# Changing a nanobody against SpaI, round by round

The target is SpaI from Bacillus subtilis.

Target sequence: GSTMHFTDDNENDTSETMESLIDKGKLDQVVYDDQLYHLKEKVDEDKKGKVIGAIGQTFFVDGDGKRWSEEELKEPYISNNPDEIREKKPLRYGKVYSTNEDSDAKDEIIVEFNREYYRAVLIKNEKE

Starting nanobody, numbered sequentially along the chain: QVQLQESGGGLVQAGGSLRLSCAASGRIFRILHMGWFRKAPGKEREFVAAIRWEDGRTYYADSVKGRFAFSRDNAKNTVYLQMNSLKPEDTAVYYCVAEVVQLDEYGDEVIKEYWGQGTQVTVSS

This is the structural model for those sequences.
Amino acid sequence: GSTMHFTDDNENDTSETMESLIDKGKLDQVVYDDQLYHLKEKVDEDKKGKVIGAIGQTFFVDGDGKRWSEEELKEPYISNNPDEIREKKPLRYGKVYSTNEDSDAKDEIIVEFNREYYRAVLIKNEKE
Amino acid sequence: QVQLQESGGGLVQAGGSLRLSCAASGRIFRILHMGWFRKAPGKEREFVAAIRWEDGRTYYADSVKGRFAFSRDNAKNTVYLQMNSLKPEDTAVYYCVAEVVQLDEYGDEVIKEYWGQGTQVTVSS
């Protein structure tokens, strides 16, 4: 018979969420496939390989750092001070790609963020 | 940029009616909300009415419910505020305001708000 090794959970899994990262101002990190990645430099389109998935979410954040949920955006919120015009900008997370050199490795992926491609490196959990 | 042009203010006797208009023009990808605020001397600006563009739902301050009616013309990016049974306490400068989506230099959606110059409504007793 074959040797069996059971891992009930991926030991590198994170309980972090995209919402929480954004609320904490950690815009250089993303959650993908229950794992945390550190966004690094922008890369050219020729560095991406095949599509392996997507984060597929867009978040809106204002200049004070507040994230606006879809429900909040549906209700009128208009400042009563015309000298403090509020702007809500998107954080658009799109598809996730393998690198063009190693389509099976998940230690390094390419993340589409605000229509640009970023190399992203897995952040491994520390064991105690 | 976005410009809001108000019209329709004026002097009216108590119990009378006025109809305000506000037309939005400029770099608008789509409208999220349009509304009205008013400012009376010695008071802070206060919300009057708003409309959610996606489904036309209207919102009113308690002080104007049943007397004011909000409507829109989607094709002209224009809203109207019908003000009936006017009272002296409705005297104020009325400001049109809009929350719009614009596209930035990369084509990404950005949400901004814009204010009009205001139109005076004076209700005499």

Every structure and binding outcome here is computed, and none is measured in the laboratory.

## Round 1

Q: The binder's H33, in CDR1, hydrogen-bonds to the backbone of target K74 and rests against E75 and P76. Binder Q102 has no steady contact. What happens to predicted binding if we go with H33N+Q102E?

A: It gets weaker, and the starting design remains the parent on which we build. The variant cannot be placed reliably on SpaI. Asparagine may cover less surface than the histidine ring, though the added charge at 102 could also matter.

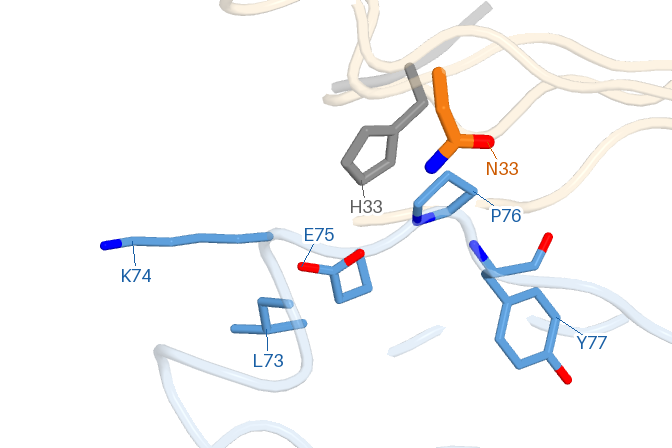
H33N is shown with the old side chain in gray, the new one in orange, and target residues including K74, E75 and P76 in blue. Here and below, any dashes link polar atoms that lie close in one sampled model; the text follows the consensus of the predictions, so the two can differ.

## Round 2

Q: Binder E54 in CDR2 grazes target K74. Binder I111 in CDR3 nestles against target F60, L73 and K88, sharing a backbone hydrogen bond with K88. Can E54N+I111F out-bind the parent?

A: No, it is predicted to fall short, with no dependable bound arrangement. Phenylalanine may fit less well than the branched isoleucine, or the lost charge at 54 may count.

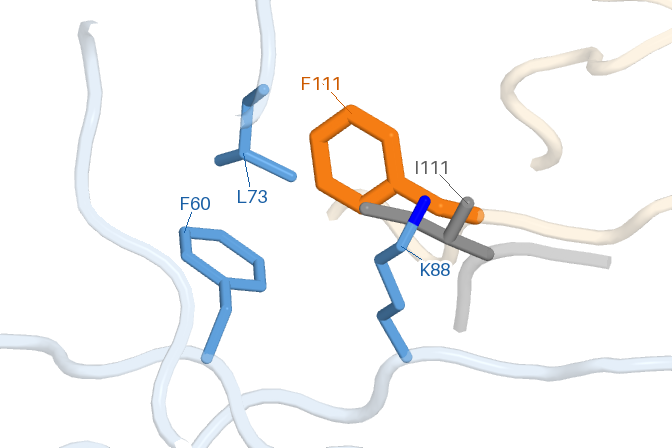
I111F is shown beside target F60, L73 and K88.

## Round 3

Q: Binder H33 lies along target K74, E75 and P76, while binder E99 in CDR3 forms a salt bridge with target K88. What is H33K+E99M likely to do to binding?

A: Likely diminish it greatly, and the modelled complex is too uncertain to read. Methionine cannot keep the salt bridge, and a flexible lysine may be a poor substitute for a flat ring. Either could contribute.

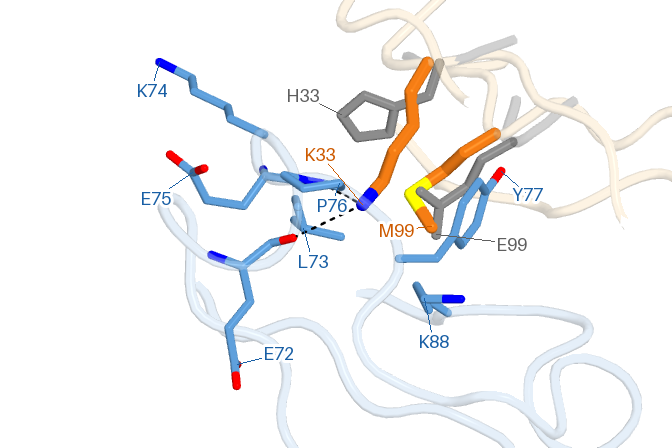
H33K and E99M are shown with target residues including K74, E75, P76 and K88.

## Round 4

Q: Binder Y59 in CDR2 hydrogen-bonds to target E75 and leans on P76. Would Y59D be considered an affinity-maturing change?

A: No, it erodes predicted affinity and leaves the binder's placement in doubt. Aspartate probably gives up favorable ring-on-proline packing while bringing a negative charge toward the target's acidic E75.

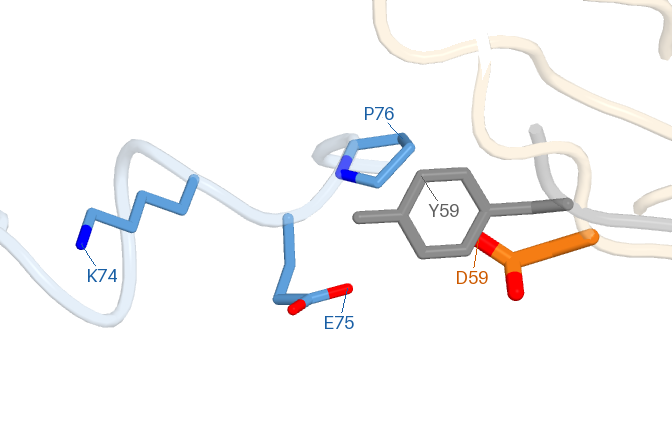
Y59D is shown near target K74, E75 and P76.

## Round 5

Q: In the binder's CDR3, Y106 brushes target R115, and D108 forms salt bridges with target R92 and R115. Is Y106W+D108G a stronger or weaker binder than the parent?

A: Weaker, by prediction, with no trustworthy structure to inspect. Glycine removes the acid that pairs with the arginines and may loosen the loop, although the bulkier tryptophan could share the blame.

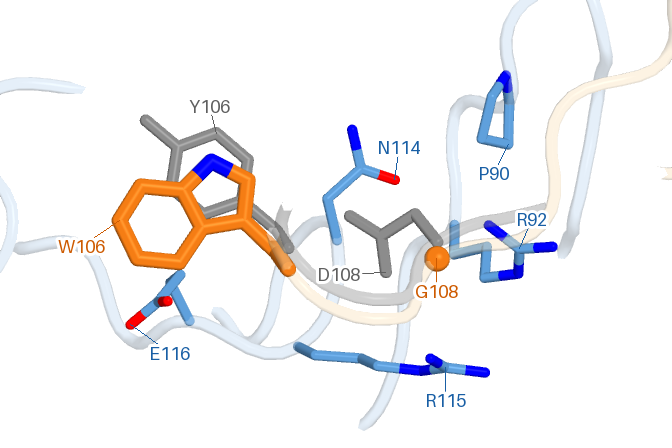
Y106W and D108G are shown with target residues including P90, R92 and R115.

## Round 6

Q: Neither F29 in the binder's CDR1 nor L103 in its CDR3 keeps a steady contact with SpaI. Can anyone tell me whether F29S+L103E binds more tightly or more loosely than the parent?

A: Neither; it is predicted to bind about as well, and the parent stays. The new residues also find no steady partner, which probably explains why such large changes in chemistry are tolerated.

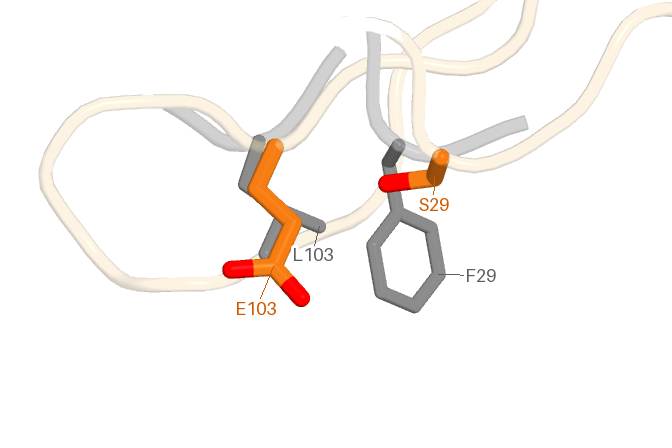
F29S and L103E are shown, with no target residue close enough to draw.

## Round 7

Q: Binder E54 just reaches target K74, and binder E109 in CDR3 skims target F60, P90 and R92. What happens to binding if we go with E54D+E109R?

A: Predicted binding improves, and this variant becomes the parent. D54 forms a salt bridge with target K74, despite sitting near the like-charged E71. R109 lies against target F60 and pairs with E70, a setting that suits arginine's long stem and positive tip. Either new pairing could explain the gain.

The whole binder also shifts. Its L32, F47 and R52 gain contacts with target L73, I78 and E71, respectively. Its H33 loses the hydrogen bond to target K74, and its F37 and V97 leave target I78.

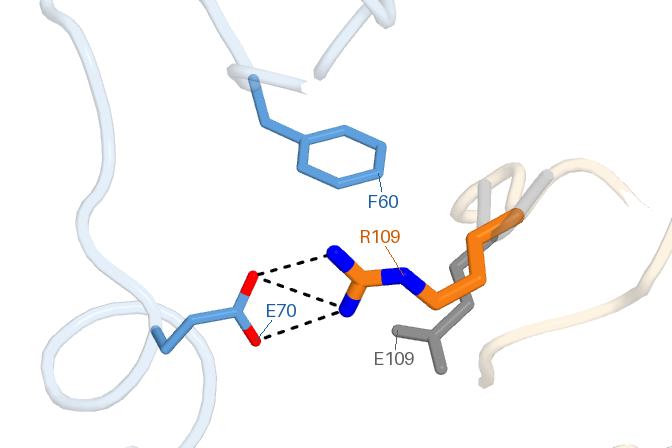
E109R is shown beside target F60 and E70, with the old binder laid onto the new pose.

## Round 8

Q: Binder V110 now only grazes target F60, while binder I111 sits against target F60 and L73. Can V110Y+I111E out-bind the parent?

A: No, it falls far short in the prediction, and no reliable complex emerges. Pressing a charged glutamate against nonpolar side chains is probably costly, though the large tyrosine may also disturb the loop.

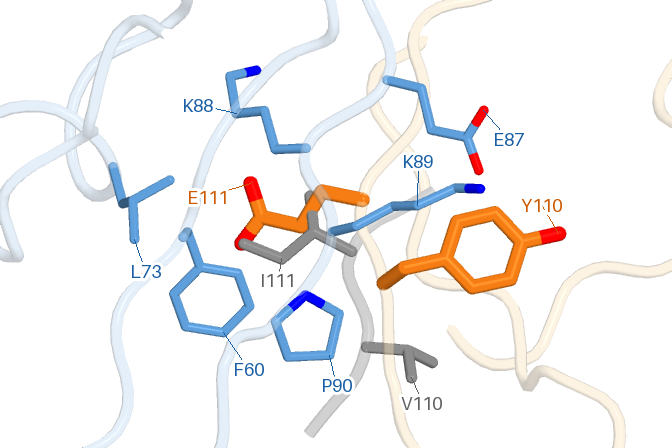
V110Y and I111E are shown with target residues including F60, L73, E87 and K88.

## Round 9

Q: Binder D108 pairs with target R92 and R115, and binder R109 engages target F60 and E70. What is D108S+R109Y likely to do to binding?

A: Likely diminish it sharply, with the binder's position left unresolved. Neither serine nor tyrosine can keep the salt bridges, which suggests that this stretch of CDR3 depends on matching the target's charges.

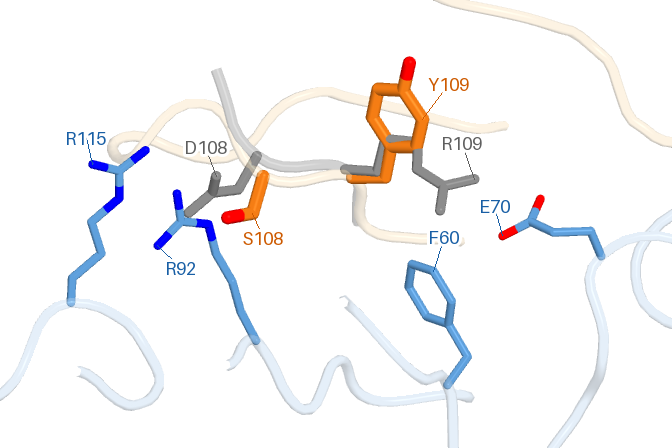
D108S and R109Y are shown near target F60, E70, R92 and R115, with the variant laid onto the parent's pose.

## Round 10

Q: Binder R109 contacts target F60 and E70, and binder I111 contacts target F60 and L73. Would R109E+I111F count as affinity-maturing?

A: No, predicted affinity erodes. E109 loses the salt bridge and only skims target F60 and P90. F111 reaches target F60, L73 and K88, with a backbone hydrogen bond to K88. Elsewhere, binder K112 meets target E87, and binder D54 stops resting against target K74. Since the ring appears to find room, the charge reversal is the likelier cause, though it is not tested alone.

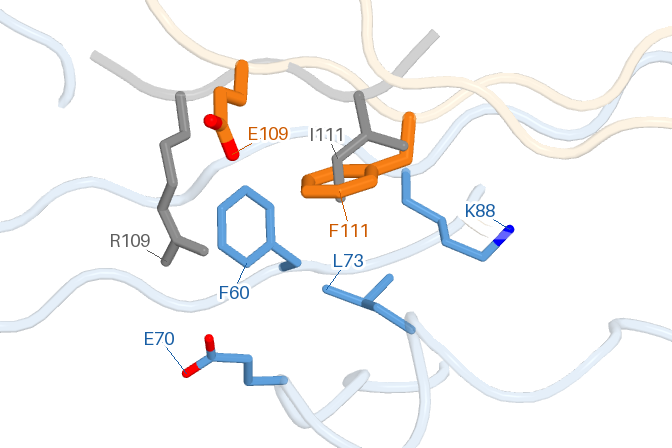
R109E and I111F are shown with target F60, E70, L73 and K88.

## Round 11

Q: Binder L32 in CDR1 rests on target L73. Binder Y106 lies against target R115 and hydrogen-bonds to it through its own backbone. Is L32P+Y106L stronger or weaker than the parent?

A: Weaker, as modelled. P32 hardly reaches target L73 and K74, and L106 keeps the hydrogen bond but loses the packing. Binder R52 loses both its salt bridge with target E71 and an unfavorable approach to K74. Thinner packing at either changed position may explain the decline.

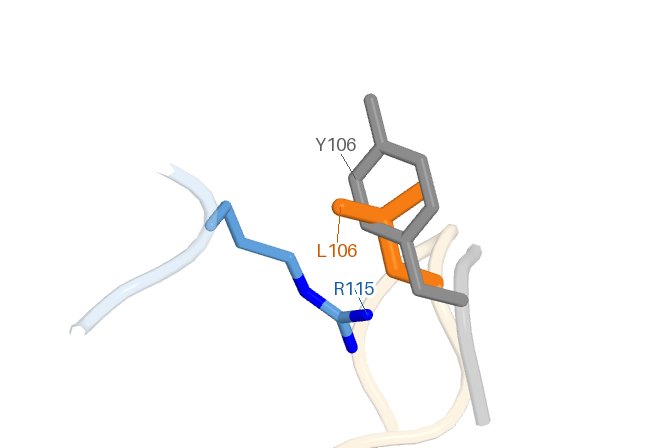
Y106L is shown next to target R115.

## Round 12

Q: Binder I111 sits on the patch formed by target F60 and L73. Would you tell me whether I111Q binds more tightly or more loosely than the parent?

A: Far more loosely, according to the prediction, and with no convincing placement. This single change shows that position 111 matters in itself. A polar amide probably gives up contact with water here without finding hydrogen-bond partners in return.

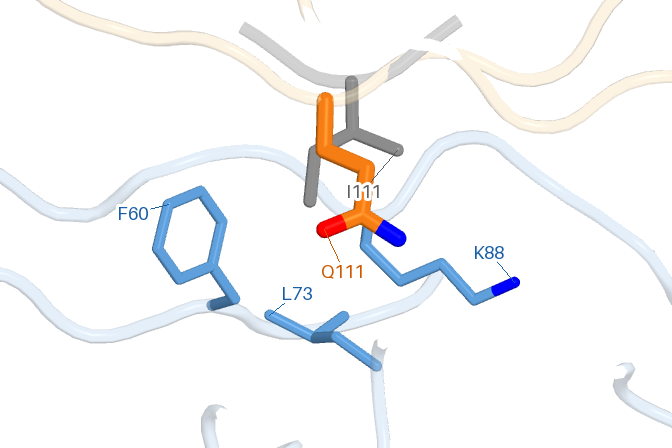
I111Q is shown with target F60, L73 and K88.

## Round 13

Q: Binder L32 touches target L73, while binder Y59 hydrogen-bonds to target E75 and covers P76. What happens to binding if we go with L32W+Y59R?

A: Predicted binding gets much weaker. W32 still meets target L73, but R59 scarcely reaches E75 or P76. The binder shifts: its F37 and V97 replace its F47 on target I78, its V110 meets target E87, and its R52 loses salt bridges with target E71 and E75. Those lost bridges and the missing tyrosine contacts plausibly outweigh the new packing.

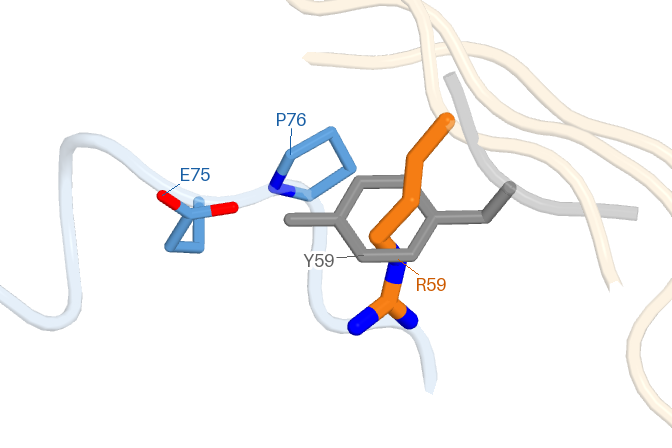
Y59R is shown beside target E75 and P76.

## Round 14

Q: Binder V110 makes only glancing contact with target F60. Can V110D out-bind the parent?

A: Yes, it is predicted to, and it becomes the parent. D110 forms a salt bridge with target R92, while binder Y106 loses its backbone hydrogen bond to target R115. The likely benefit is that an underused nonpolar side chain becomes an acid within reach of an arginine.

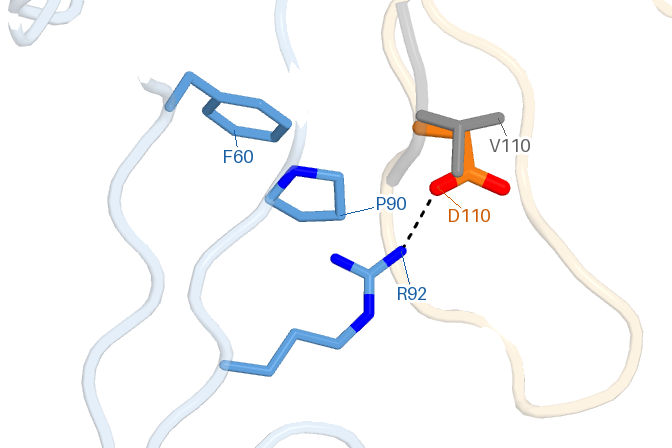
V110D is shown with target F60, P90 and R92.

## Round 15

Q: Binder D54 pairs with target K74. Binder R109 lies on target F60, pairs with E70 and makes a backbone hydrogen bond to R92. What is D54N+R109D likely to do to binding?

A: Likely diminish it severely, leaving no dependable view of the contacts. Asparagine removes the charge that attracts target K74, and aspartate at 109 may repel target E70 while offering F60 little surface. Their separate costs are unknown.

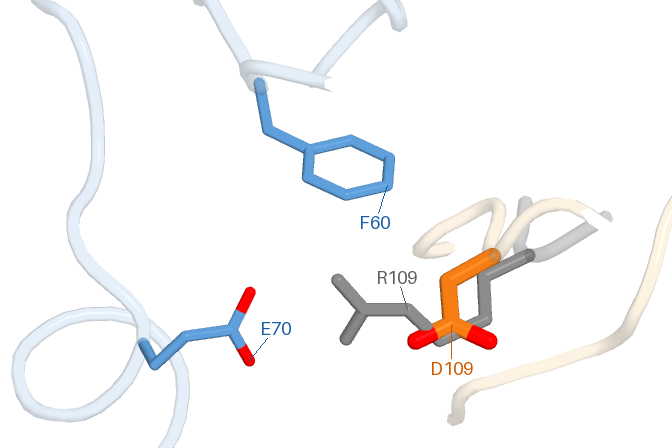
R109D is shown near target F60 and E70, with the variant laid onto the parent's pose.

## Round 16

Q: Binder R30 in CDR1 has no steady partner, and binder E113 in CDR3 rests against target I85. Would R30S+E113N be considered affinity-maturing?

A: Yes, computed affinity rises, and both changes pass into the new parent. S30 has no steady contact either, and N113 only brushes target I85 and R86. The contacts do not explain this gain.

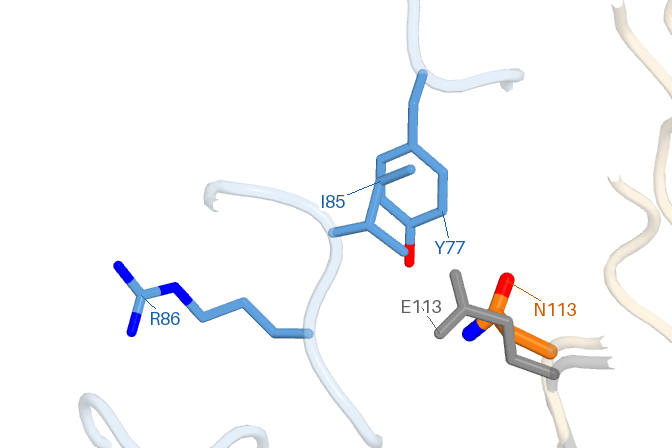
E113N is shown with target Y77, I85 and R86.

## Round 17

Q: Binder D110 forms a salt bridge with target R92, and binder N113 lightly touches target I85 and R86. Is D110S+N113D a stronger or weaker binder than the parent?

A: Much weaker, by prediction, so the parent stays. S110 hydrogen-bonds to target E87, and D113 makes a backbone hydrogen bond with target R86. Binder F37 and D54 lose their packing against target I85 and K74, and binder R57 loses a salt bridge with target E75. Losing the bridge to target R92 is a plausible cause, but restoring an acid at 113 may also hurt.

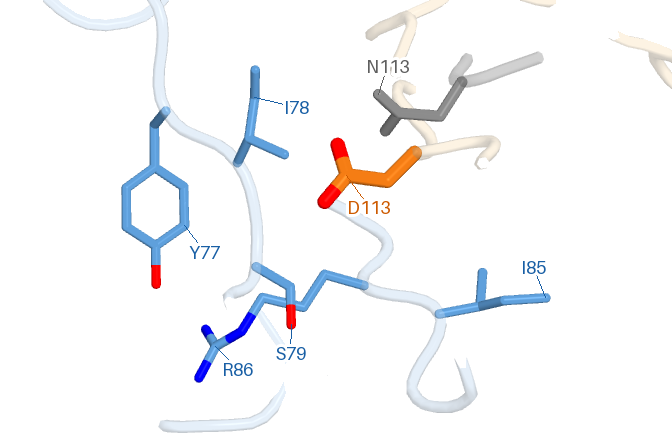
N113D is shown with target residues including Y77, I85 and R86.

## The overall best design

The best design carries R30S+E54D+E109R+V110D+E113N. It is predicted to bind far better than the start, with a confidently modelled interface.

Final sequence: QVQLQESGGGLVQAGGSLRLSCAASGRIFSILHMGWFRKAPGKEREFVAAIRWDDGRTYYADSVKGRFAFSRDNAKNTVYLQMNSLKPEDTAVYYCVAEVVQLDEYGDRDIKNYWGQGTQVTVSS

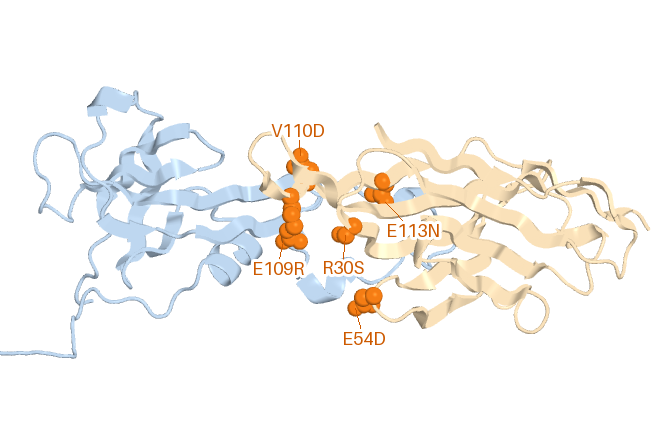
The whole final complex is shown with the target in pale blue, the binder in pale orange, and side chains that differ from the start as orange spheres.

## What SpaI wants from a binder

The predictions favor a CDR3 with a nonpolar anchor among matched charges. Binder I111 supplies the anchor on target F60 and L73, and binder R109 spans target F60 and E70. The binder's acidic D104, D108 and D110 face target R92 and R115, with the benefit of D110 shown by a single change. Binder E99 and K112 pair with target K88 and E87.

Around target E75 and P76, the predictions favor keeping the binder's rings, Y59 and probably H33. Nearby, binder R52 and R57 meet target acids, and binder D54 meets target K74. The binder's framework aromatics F37, F47 and W115 cover target I78 and I85.

The predictions argue most directly against a polar side chain at binder position 111 and an acid at 59. Paired changes also suggest avoiding an acid at 109 and keeping the negative charges at 54, 108 and 110. Binder positions 29 and 103 appear tolerant, while S30 and N113 are favored together for reasons the contacts leave open.